The target is a type 12 methyltransferase from Methanomicrobiales.

Target sequence: MENDELVSITQGTLAIMNPTSAEKVLAAGQAAGLREGSRVVEVGCGNGTILALWGREYGISGLGIETREDACTRAEETLRAAGLGDRLSVRCMDARSYVPDEPFDCAIAIGASHIRGGFAATLDALLDLVHDEGTIVIGDRCWRSDRTPPEFAREWPDVLTEYEILGAVREAGLDVAAVVRSGADDWDRYESGIWQSVISWLGSHPDHPGRDFMIDYLHRLQDEYFGYGREHMGWALYVLVPGFY

Starting binder sequence: SKRILSKEEMREAADAMIDFLEEGQDTPSAQVLLKGLRKAKEMIKKADDTEEKLRSLSEFIYIPAAVLLGRWGSSFDFSSVSPTAASVIAAAAS

In silico complex, binder last:
Amino acid sequence: MENDELVSITQGTLAIMNPTSAEKVLAAGQAAGLREGSRVVEVGCGNGTILALWGREYGISGLGIETREDACTRAEETLRAAGLGDRLSVRCMDARSYVPDEPFDCAIAIGASHIRGGFAATLDALLDLVHDEGTIVIGDRCWRSDRTPPEFAREWPDVLTEYEILGAVREAGLDVAAVVRSGADDWDRYESGIWQSVISWLGSHPDHPGRDFMIDYLHRLQDEYFGYGREHMGWALYVLVPGFY
Amino acid sequence: SKRILSKEEMREAADAMIDFLEEGQDTPSAQVLLKGLRKAKEMIKKADDTEEKLRSLSEFIYIPAAVLLGRWGSSFDFSSVSPTAASVIAAAAS
Repeated sequence: MENDELVSITQGTLAIMNPTSAEKVLAAGQAAGLREGSRVVEVGCGNGTILALWGREYGISGLGIETREDACTRAEETLRAAGLGDRLSVRCMDARSYVPDEPFDCAIAIGASHIRGGFAATLDALLDLVHDEGTIVIGDRCWRSDRTPPEFAREWPDVLTEYEILGAVREAGLDVAAVVRSGADDWDRYESGIWQSVISWLGSHPDHPGRDFMIDYLHRLQDEYFGYGREHMGWALYVLVPGFY
Repeated sequence: SKRILSKEEMREAADAMIDFLEEGQDTPSAQVLLKGLRKAKEMIKKADDTEEKLRSLSEFIYIPAAVLLGRWGSSFDFSSVSPTAASVIAAAAS
């Protein structure tokens, strides 16, 4: 069972699969200057919740790109149920193969940095989708400081400090317009959702061959979170605009 | 809801992940994945080809693959493994 599927199964009604909230996602959209008629693309749109939130609040149009047919179907249902099917659509494909007819006003990727080999590569992929005055929104893990214990940093080799993130943003010719930082409650809810998913799965799969692994995984996740993650691992939405260089 | 893998597909994916973890990921999380993948290989070797058994074992490959990609996806070189292993592991990322 994939990690996203685990979270989805246990949180059936919750739509955001990252340590953030609808309120914070909306705040990032406002900082990105979204308004009625803004054209937005989301790479790795998952179940379509971000697009639905922005569509309802800001009246945007555009596209979600997702590779899994199950997720694409759920995203289409989410958008239809929100009354947004006329303005927002889903393409079930690899985002690297997508070539827009017209550039977008805003491109977003949330929790998808692993798609393109990290923060900088994700940023480059999003830049190919927006016009020269367009905005970028990236949601990602970040180190809360440069003092992360080495034994924990090795668990997450792709995570950058916020200063390293700033460096990548500047290298791309952009400036940071806003940071919408996740708090302890966002993280506790996210991690608890995963633990609850694993616990529920264990209860319904008493003879599954992977049962011992799932137990070890649950305990490892909790050891890591209580021992390291609460103090050292952050998450934020970065709203990026053309730079003043 | 992911496709059911053949025993050969499962073995190839497990071997690729084990090689990656053994070469560069000396962490407690990597050790949990290694233990799980080694057990999966033992069970795959003994399993019959019934759909129910193959489905359960496929999940036992996909879950560690998703964990691996979530932590080390930027470091995992898909071109260094067989096309079959690459396809299976990539499918876990969705």

All structures and effects on binding described here come from predicted complexes and the scoring of their interfaces, not from measurement.

The first mutant carries F60E in helix 3 of the binder, where Phe60 rests against the target's Pro209, Gly210 and Phe213. It is expected to be a far weaker binder than the starting design, which remains the running best. No reliable binding pose emerges. Glutamate probably fails because it removes a broad nonpolar surface and puts a charge where burial is costly.

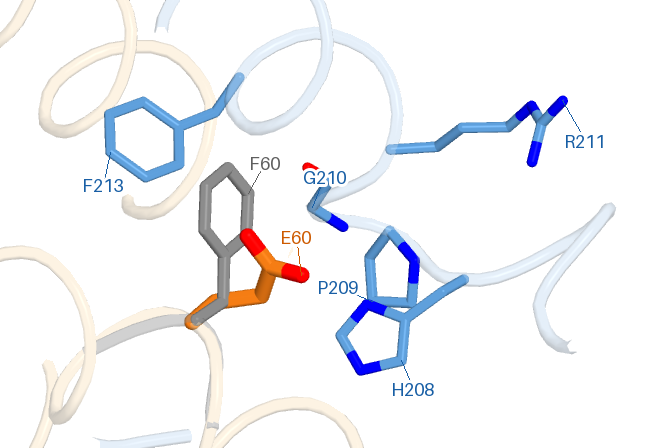
F60E laid onto the earlier pose, with the old side chain in gray, the new one in orange, and target residues His208, Pro209, Gly210, Arg211 and Phe213 in blue. Each close-up shows one of several predicted models, with close polar atoms joined by dashes; a bond that most other predictions lack is treated as absent in the text.

The next mutant combines F60T, at the same aromatic contact, with G70P, at a helix 3 glycine that only grazes the target's Trp156. The pair is predicted to be severely damaging and is dropped. The binder cannot be placed with confidence. Threonine may be too small to replace the ring, and proline may distort the helix, but their effects cannot be separated.

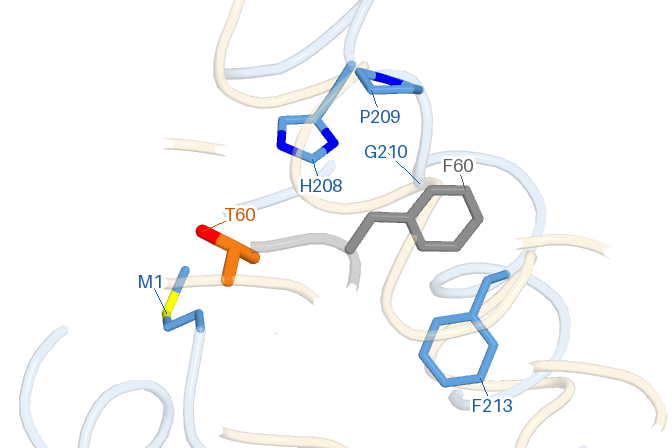
F60T laid onto the earlier pose, near target residues Met1, His208, Pro209, Gly210 and Phe213.

In helix 2, L33R replaces a leucine that lies against the target's Phe213. This mutant is far inferior to the running best by the score, and its pose is uncertain. Leucine likely helps shield the target's ring from water, a role poorly suited to a long, charged arginine.

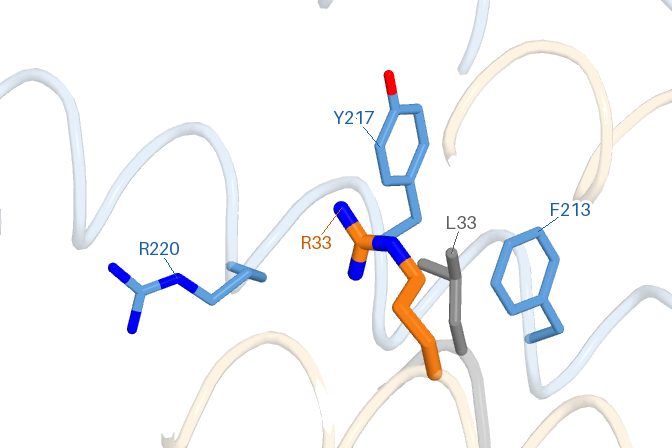
L33R laid onto the earlier pose, beside target residues Phe213, Tyr217 and Arg220.

P28A and A92E come together. The binder's Pro28, in helix 2, touches the target's Arg220, while Ala92, in binder helix 4, has no consistent target contact. The pair is predicted to be tolerated, with about the same standing as the running best, and is not carried forward. Ala28 still touches Arg220, and its backbone hydrogen-bonds to the target's Glu155, plausibly through the amide hydrogen that proline lacks. Glu92 finds no steady partner. An added hydrogen bond need not improve a design.

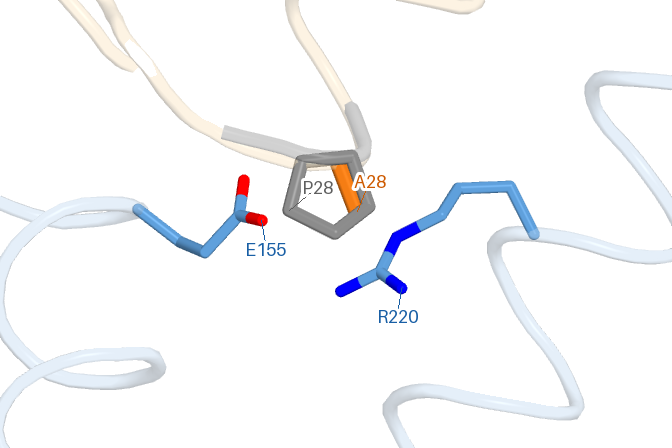
P28A with target residues Glu155 and Arg220.

T27K changes a binder loop threonine that contacts the target's Arg154 and Glu155 and hydrogen-bonds to the latter. The mutation is computed to be favorable, and this mutant becomes the running best. Lys27 stays against Arg154 but gives up the hydrogen bond. Elsewhere, the binder's Asp26 gains a salt bridge with Arg154, and its Trp72 gains a hydrogen bond to the Glu155 backbone. The benefit may therefore come from adjustments around the lysine more than from its own contacts.

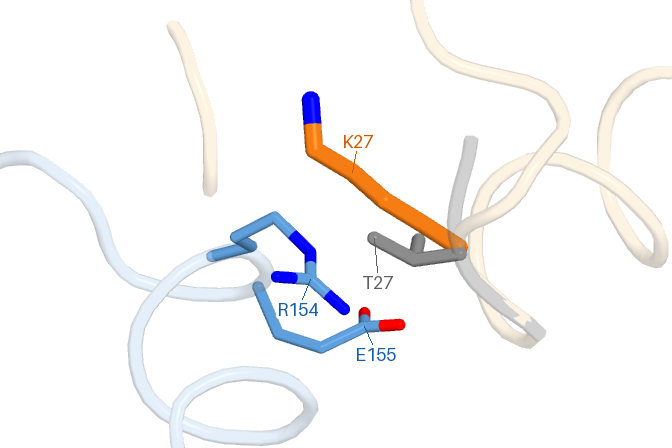
T27K with target residues Arg154 and Glu155.

Back in helix 3, I63T alters an isoleucine nestled against the target's Leu6, Phe213 and Met214. A much weaker binder is expected, so isoleucine stays. The prediction settles on no dependable pose. Both side chains branch at the beta carbon, which suggests that this greasy patch needs the greater size and nonpolar character of isoleucine.

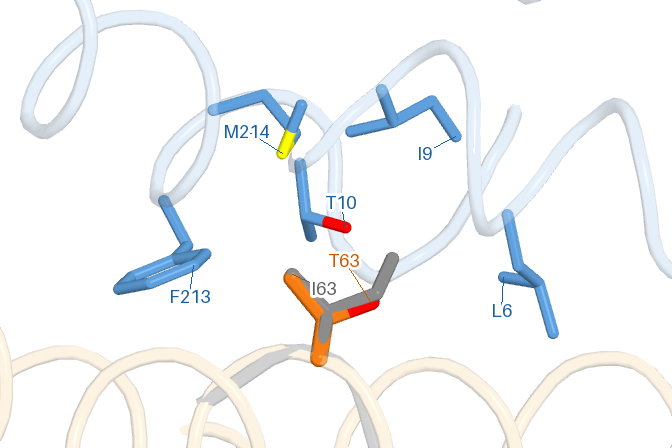
I63T laid onto the earlier pose, among target residues Leu6, Ile9, Thr10, Phe213 and Met214.

G70A adds a methyl group to the binder's Gly70, whose backbone hydrogen-bonds to the target's His114 in the running best. The mutation is computed to be highly unfavorable and is discarded. Ala70 has no lasting target contact, although the backbone of the binder's Ser56 gains a hydrogen bond to the target's His208. Glycine may allow a close approach or a backbone shape that other residues hinder, which would also fit the earlier mutant containing proline here.

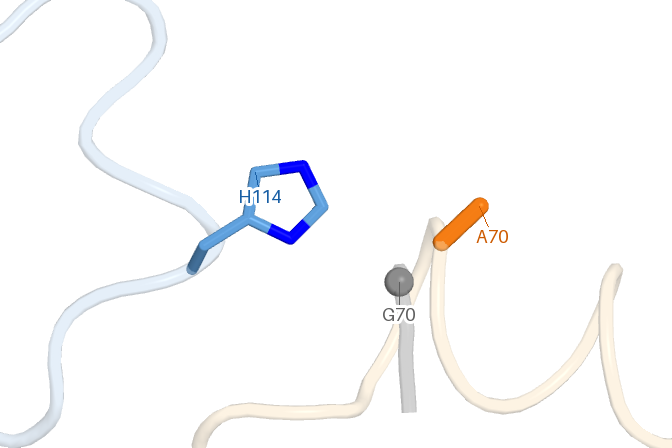
G70A with target residue His114.

S56K and L57F change neighbors in helix 3. Both original residues touch the target's Pro209, and the serine also meets its His208. By the score, the double mutant is far inferior, and the running best stands. No convincing complex is predicted. Larger side chains could crowd this target loop, though either mutation alone might be responsible.

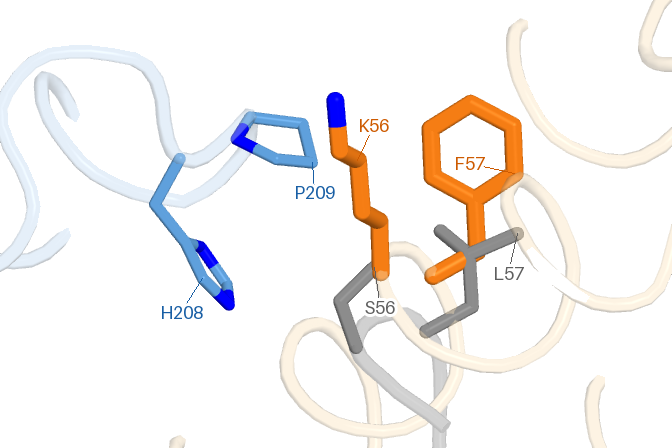
S56K and L57F with target residues His208 and Pro209.

P64L replaces a proline within helix 3 that contacts the target's Phe213. This mutant is expected to be a stronger binder and becomes the running best, now carrying T27K and P64L. Leu64 keeps the Phe213 contact. The binder's Val67 now also reaches that ring, its Ile63 meets the target's Trp201, and its Arg71 hydrogen-bonds to the backbone of the target's Glu155. In exchange, the binder loses the Asp26 salt bridge, along with the bonds from Ser29 to the target's Arg220 and from the Ser29 backbone to Glu155. Leucine suits a helix better than proline does, and improved nonpolar packing probably outweighs the polar losses.

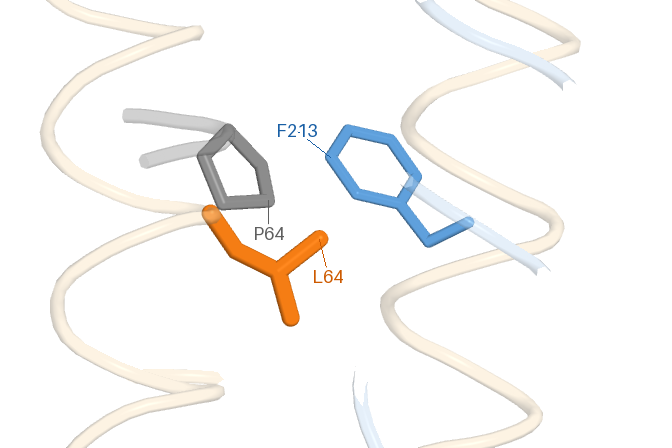
P64L with target residue Phe213.

L64K then puts lysine in place of that leucine against the target's Phe213. The change is predicted to be very damaging, and leucine is retained. No trustworthy pose is found. Since lysine also favors helices, helix formation alone seems insufficient, and the position appears to need a nonpolar side chain.

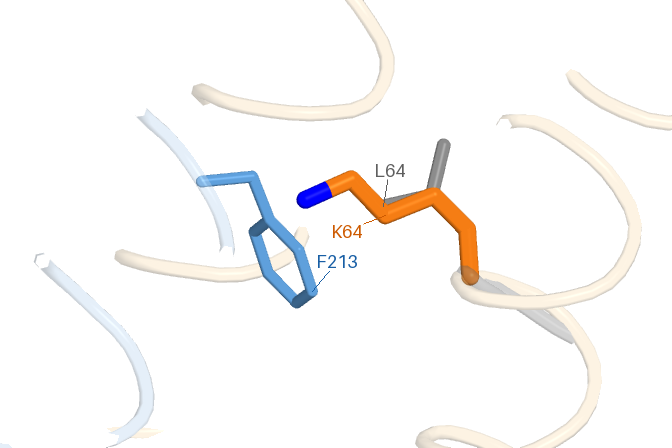
L64K laid onto the earlier pose, beside target residue Phe213.

V32A trims a helix 2 valine that touches the target's Phe213, Asp216 and Arg220. The mutant is expected to be a much weaker binder and is set aside. The pose shifts, and Ala32 retains only Arg220. The binder also loses the contact of Pro28 with Arg220, the salt bridge from Lys35 to Asp216, and the contact of Leu57 with the target's Pro209. Valine's bulk seems to help seat both helices.

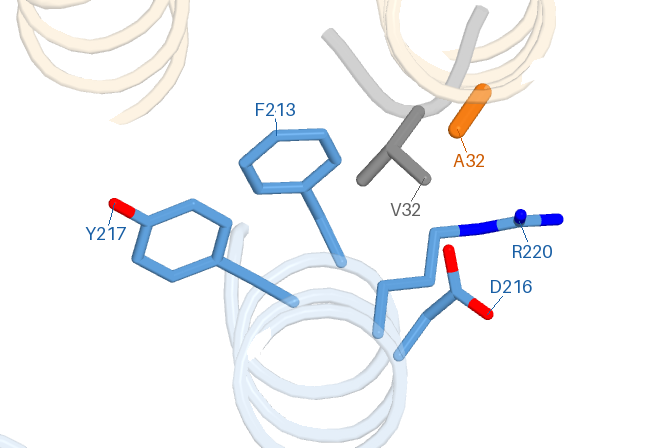
V32A with target residues Phe213, Asp216, Tyr217 and Arg220.

Another mutant pairs E59L with L64F in helix 3. The binder's Glu59 lies against the target's Met1 and hydrogen-bonds to its backbone and to the target's His208, while the binder's Leu64 touches the target's Phe213. Together the mutations are computed to be strongly unfavorable, and neither is kept. Leu59 makes no steady contact. Phe64 still meets Phe213, but the contacts that Ile63 and Val67 gained with P64L disappear, as does that of the binder's Ser56 with the target's Pro209. New contacts from the binder's Trp72 and Ser74 to the target's Pro157 and Gly117, respectively, do not compensate. Lost hydrogen bonds, an oversized ring, or both could explain the result.

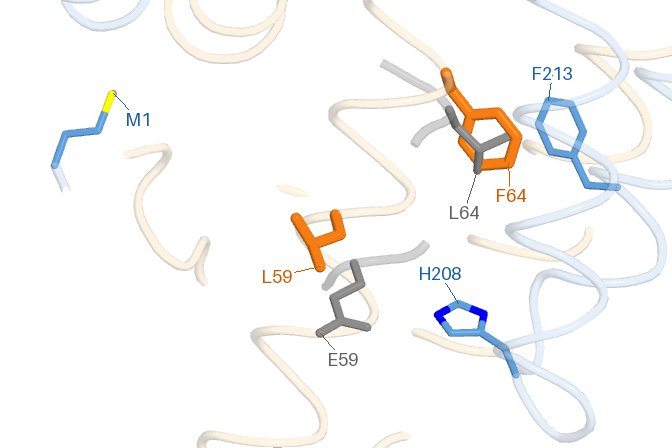
E59L and L64F with target residues Met1, His208 and Phe213.

In helix 2, S29K replaces a serine that hydrogen-bonds to the target's Glu155. This mutant is far inferior by the score, so serine remains. The binder has no well-defined placement. Although lysine could in principle pair with glutamate, it may be too long for this site, and the target's nearby Arg220 may repel it.

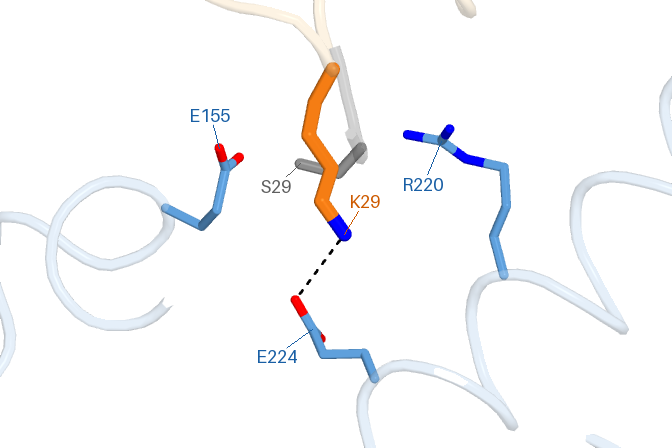
S29K with target residues Glu155, Arg220 and Glu224.

R71L changes a helix 3 arginine that forms a salt bridge with the target's Glu155, hydrogen-bonds to that residue's backbone and leans on the target's Trp156. The mutation is predicted to be severely damaging and is rejected. The modelled pose is unreliable. Leucine offers nonpolar surface but can make neither polar interaction, so an anchor is probably lost.

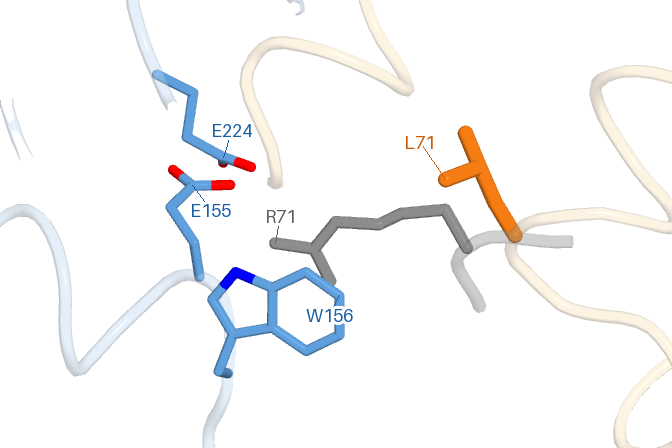
R71L with target residues Glu155, Trp156 and Glu224.

E59R reverses the charge of the binder glutamate that hydrogen-bonds to the target's Met1 backbone and His208. A far weaker binder is expected, leaving the running best unchanged. Arg59 only brushes His208, and the binder's Val32 loses contact with the target's Phe213. A hydrogen-bond acceptor seems to be needed here, which neither the arginine nor the earlier leucine side chain supplies.

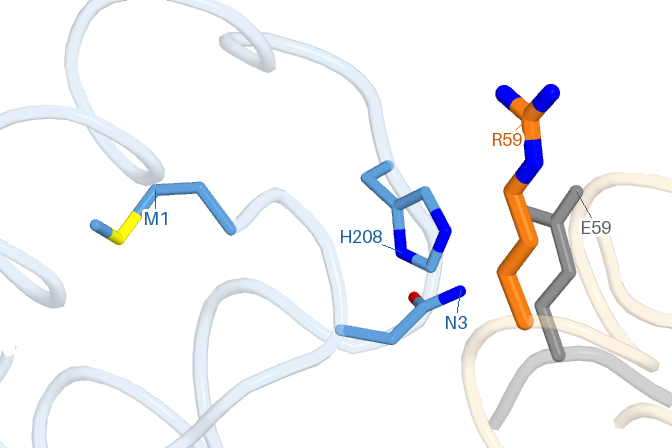
E59R with target residues Met1, Asn3 and His208.

A13G is combined with K27T, which restores the original loop residue. Ala13, in binder helix 1, has no steady target contact, while the binder's Lys27 now touches the target's Arg154 and Glu155 and hydrogen-bonds to the Arg154 backbone. The pair is predicted to be advantageous, and this mutant becomes the running best. Thr27 touches both residues and again hydrogen-bonds to Glu155. The binder's Ser29 recovers its backbone bond to Glu155 and its bond to the target's Arg220, and the binder's Ile63 gains contact with the target's Ile9. Gly13 has no consistent partner. Threonine may suit the loop better once Leu64 is present, but neither mutation is tested alone in this background, so neither can take the credit.

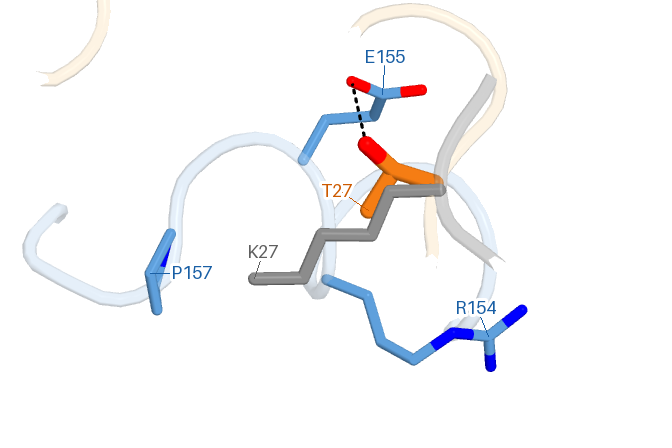
K27T with target residues Arg154, Glu155 and Pro157.

This last mutant is the best overall. It differs from the starting design only by A13G and P64L, is far superior to it by the score, and has a confidently predicted interface.

Final binder sequence: SKRILSKEEMREGADAMIDFLEEGQDTPSAQVLLKGLRKAKEMIKKADDTEEKLRSLSEFIYILAAVLLGRWGSSFDFSSVSPTAASVIAAAAS

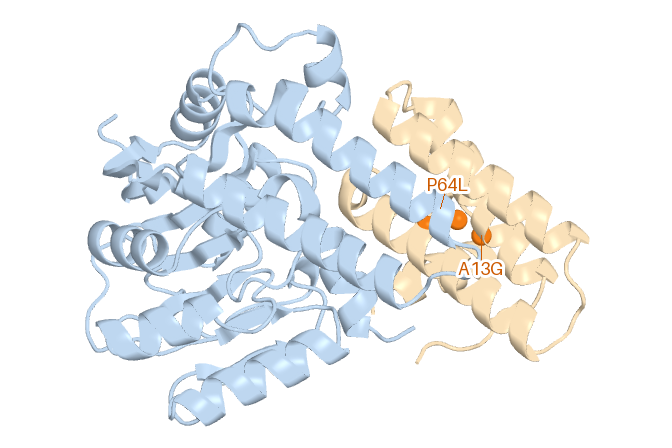
The whole final complex, with the target in pale blue, the binder in pale orange, and the side chains that differ from the start as orange spheres.

Against this target, the predictions favor a binder that surrounds the target's Phe213 with nonpolar side chains, here Val32 and Leu33 from helix 2 and Phe60, Ile63, Leu64 and Val67 from helix 3. Fit matters as well as greasiness: valine is preferred to alanine at binder position 32, and leucine to proline at 64.

Around that core, they favor specific polar partners. The binder's Glu59 provides an acceptor for the target's Met1 backbone and His208, and its Lys35 pairs with the target's Asp216, although that lysine is never varied. The target's Glu155 is best served by the binder's Arg71 together with small hydroxyl side chains at 27 and 29, with position 27 also accepting lysine.

The predictions argue against charge at binder positions 33, 60 and 64, a smaller polar residue at 63, lysine at 29, and removing or reversing the charges at 59 and 71. They favor keeping glycine at 70 and, on the less certain evidence of paired mutations, avoiding extra bulk at 56, 57 and 64.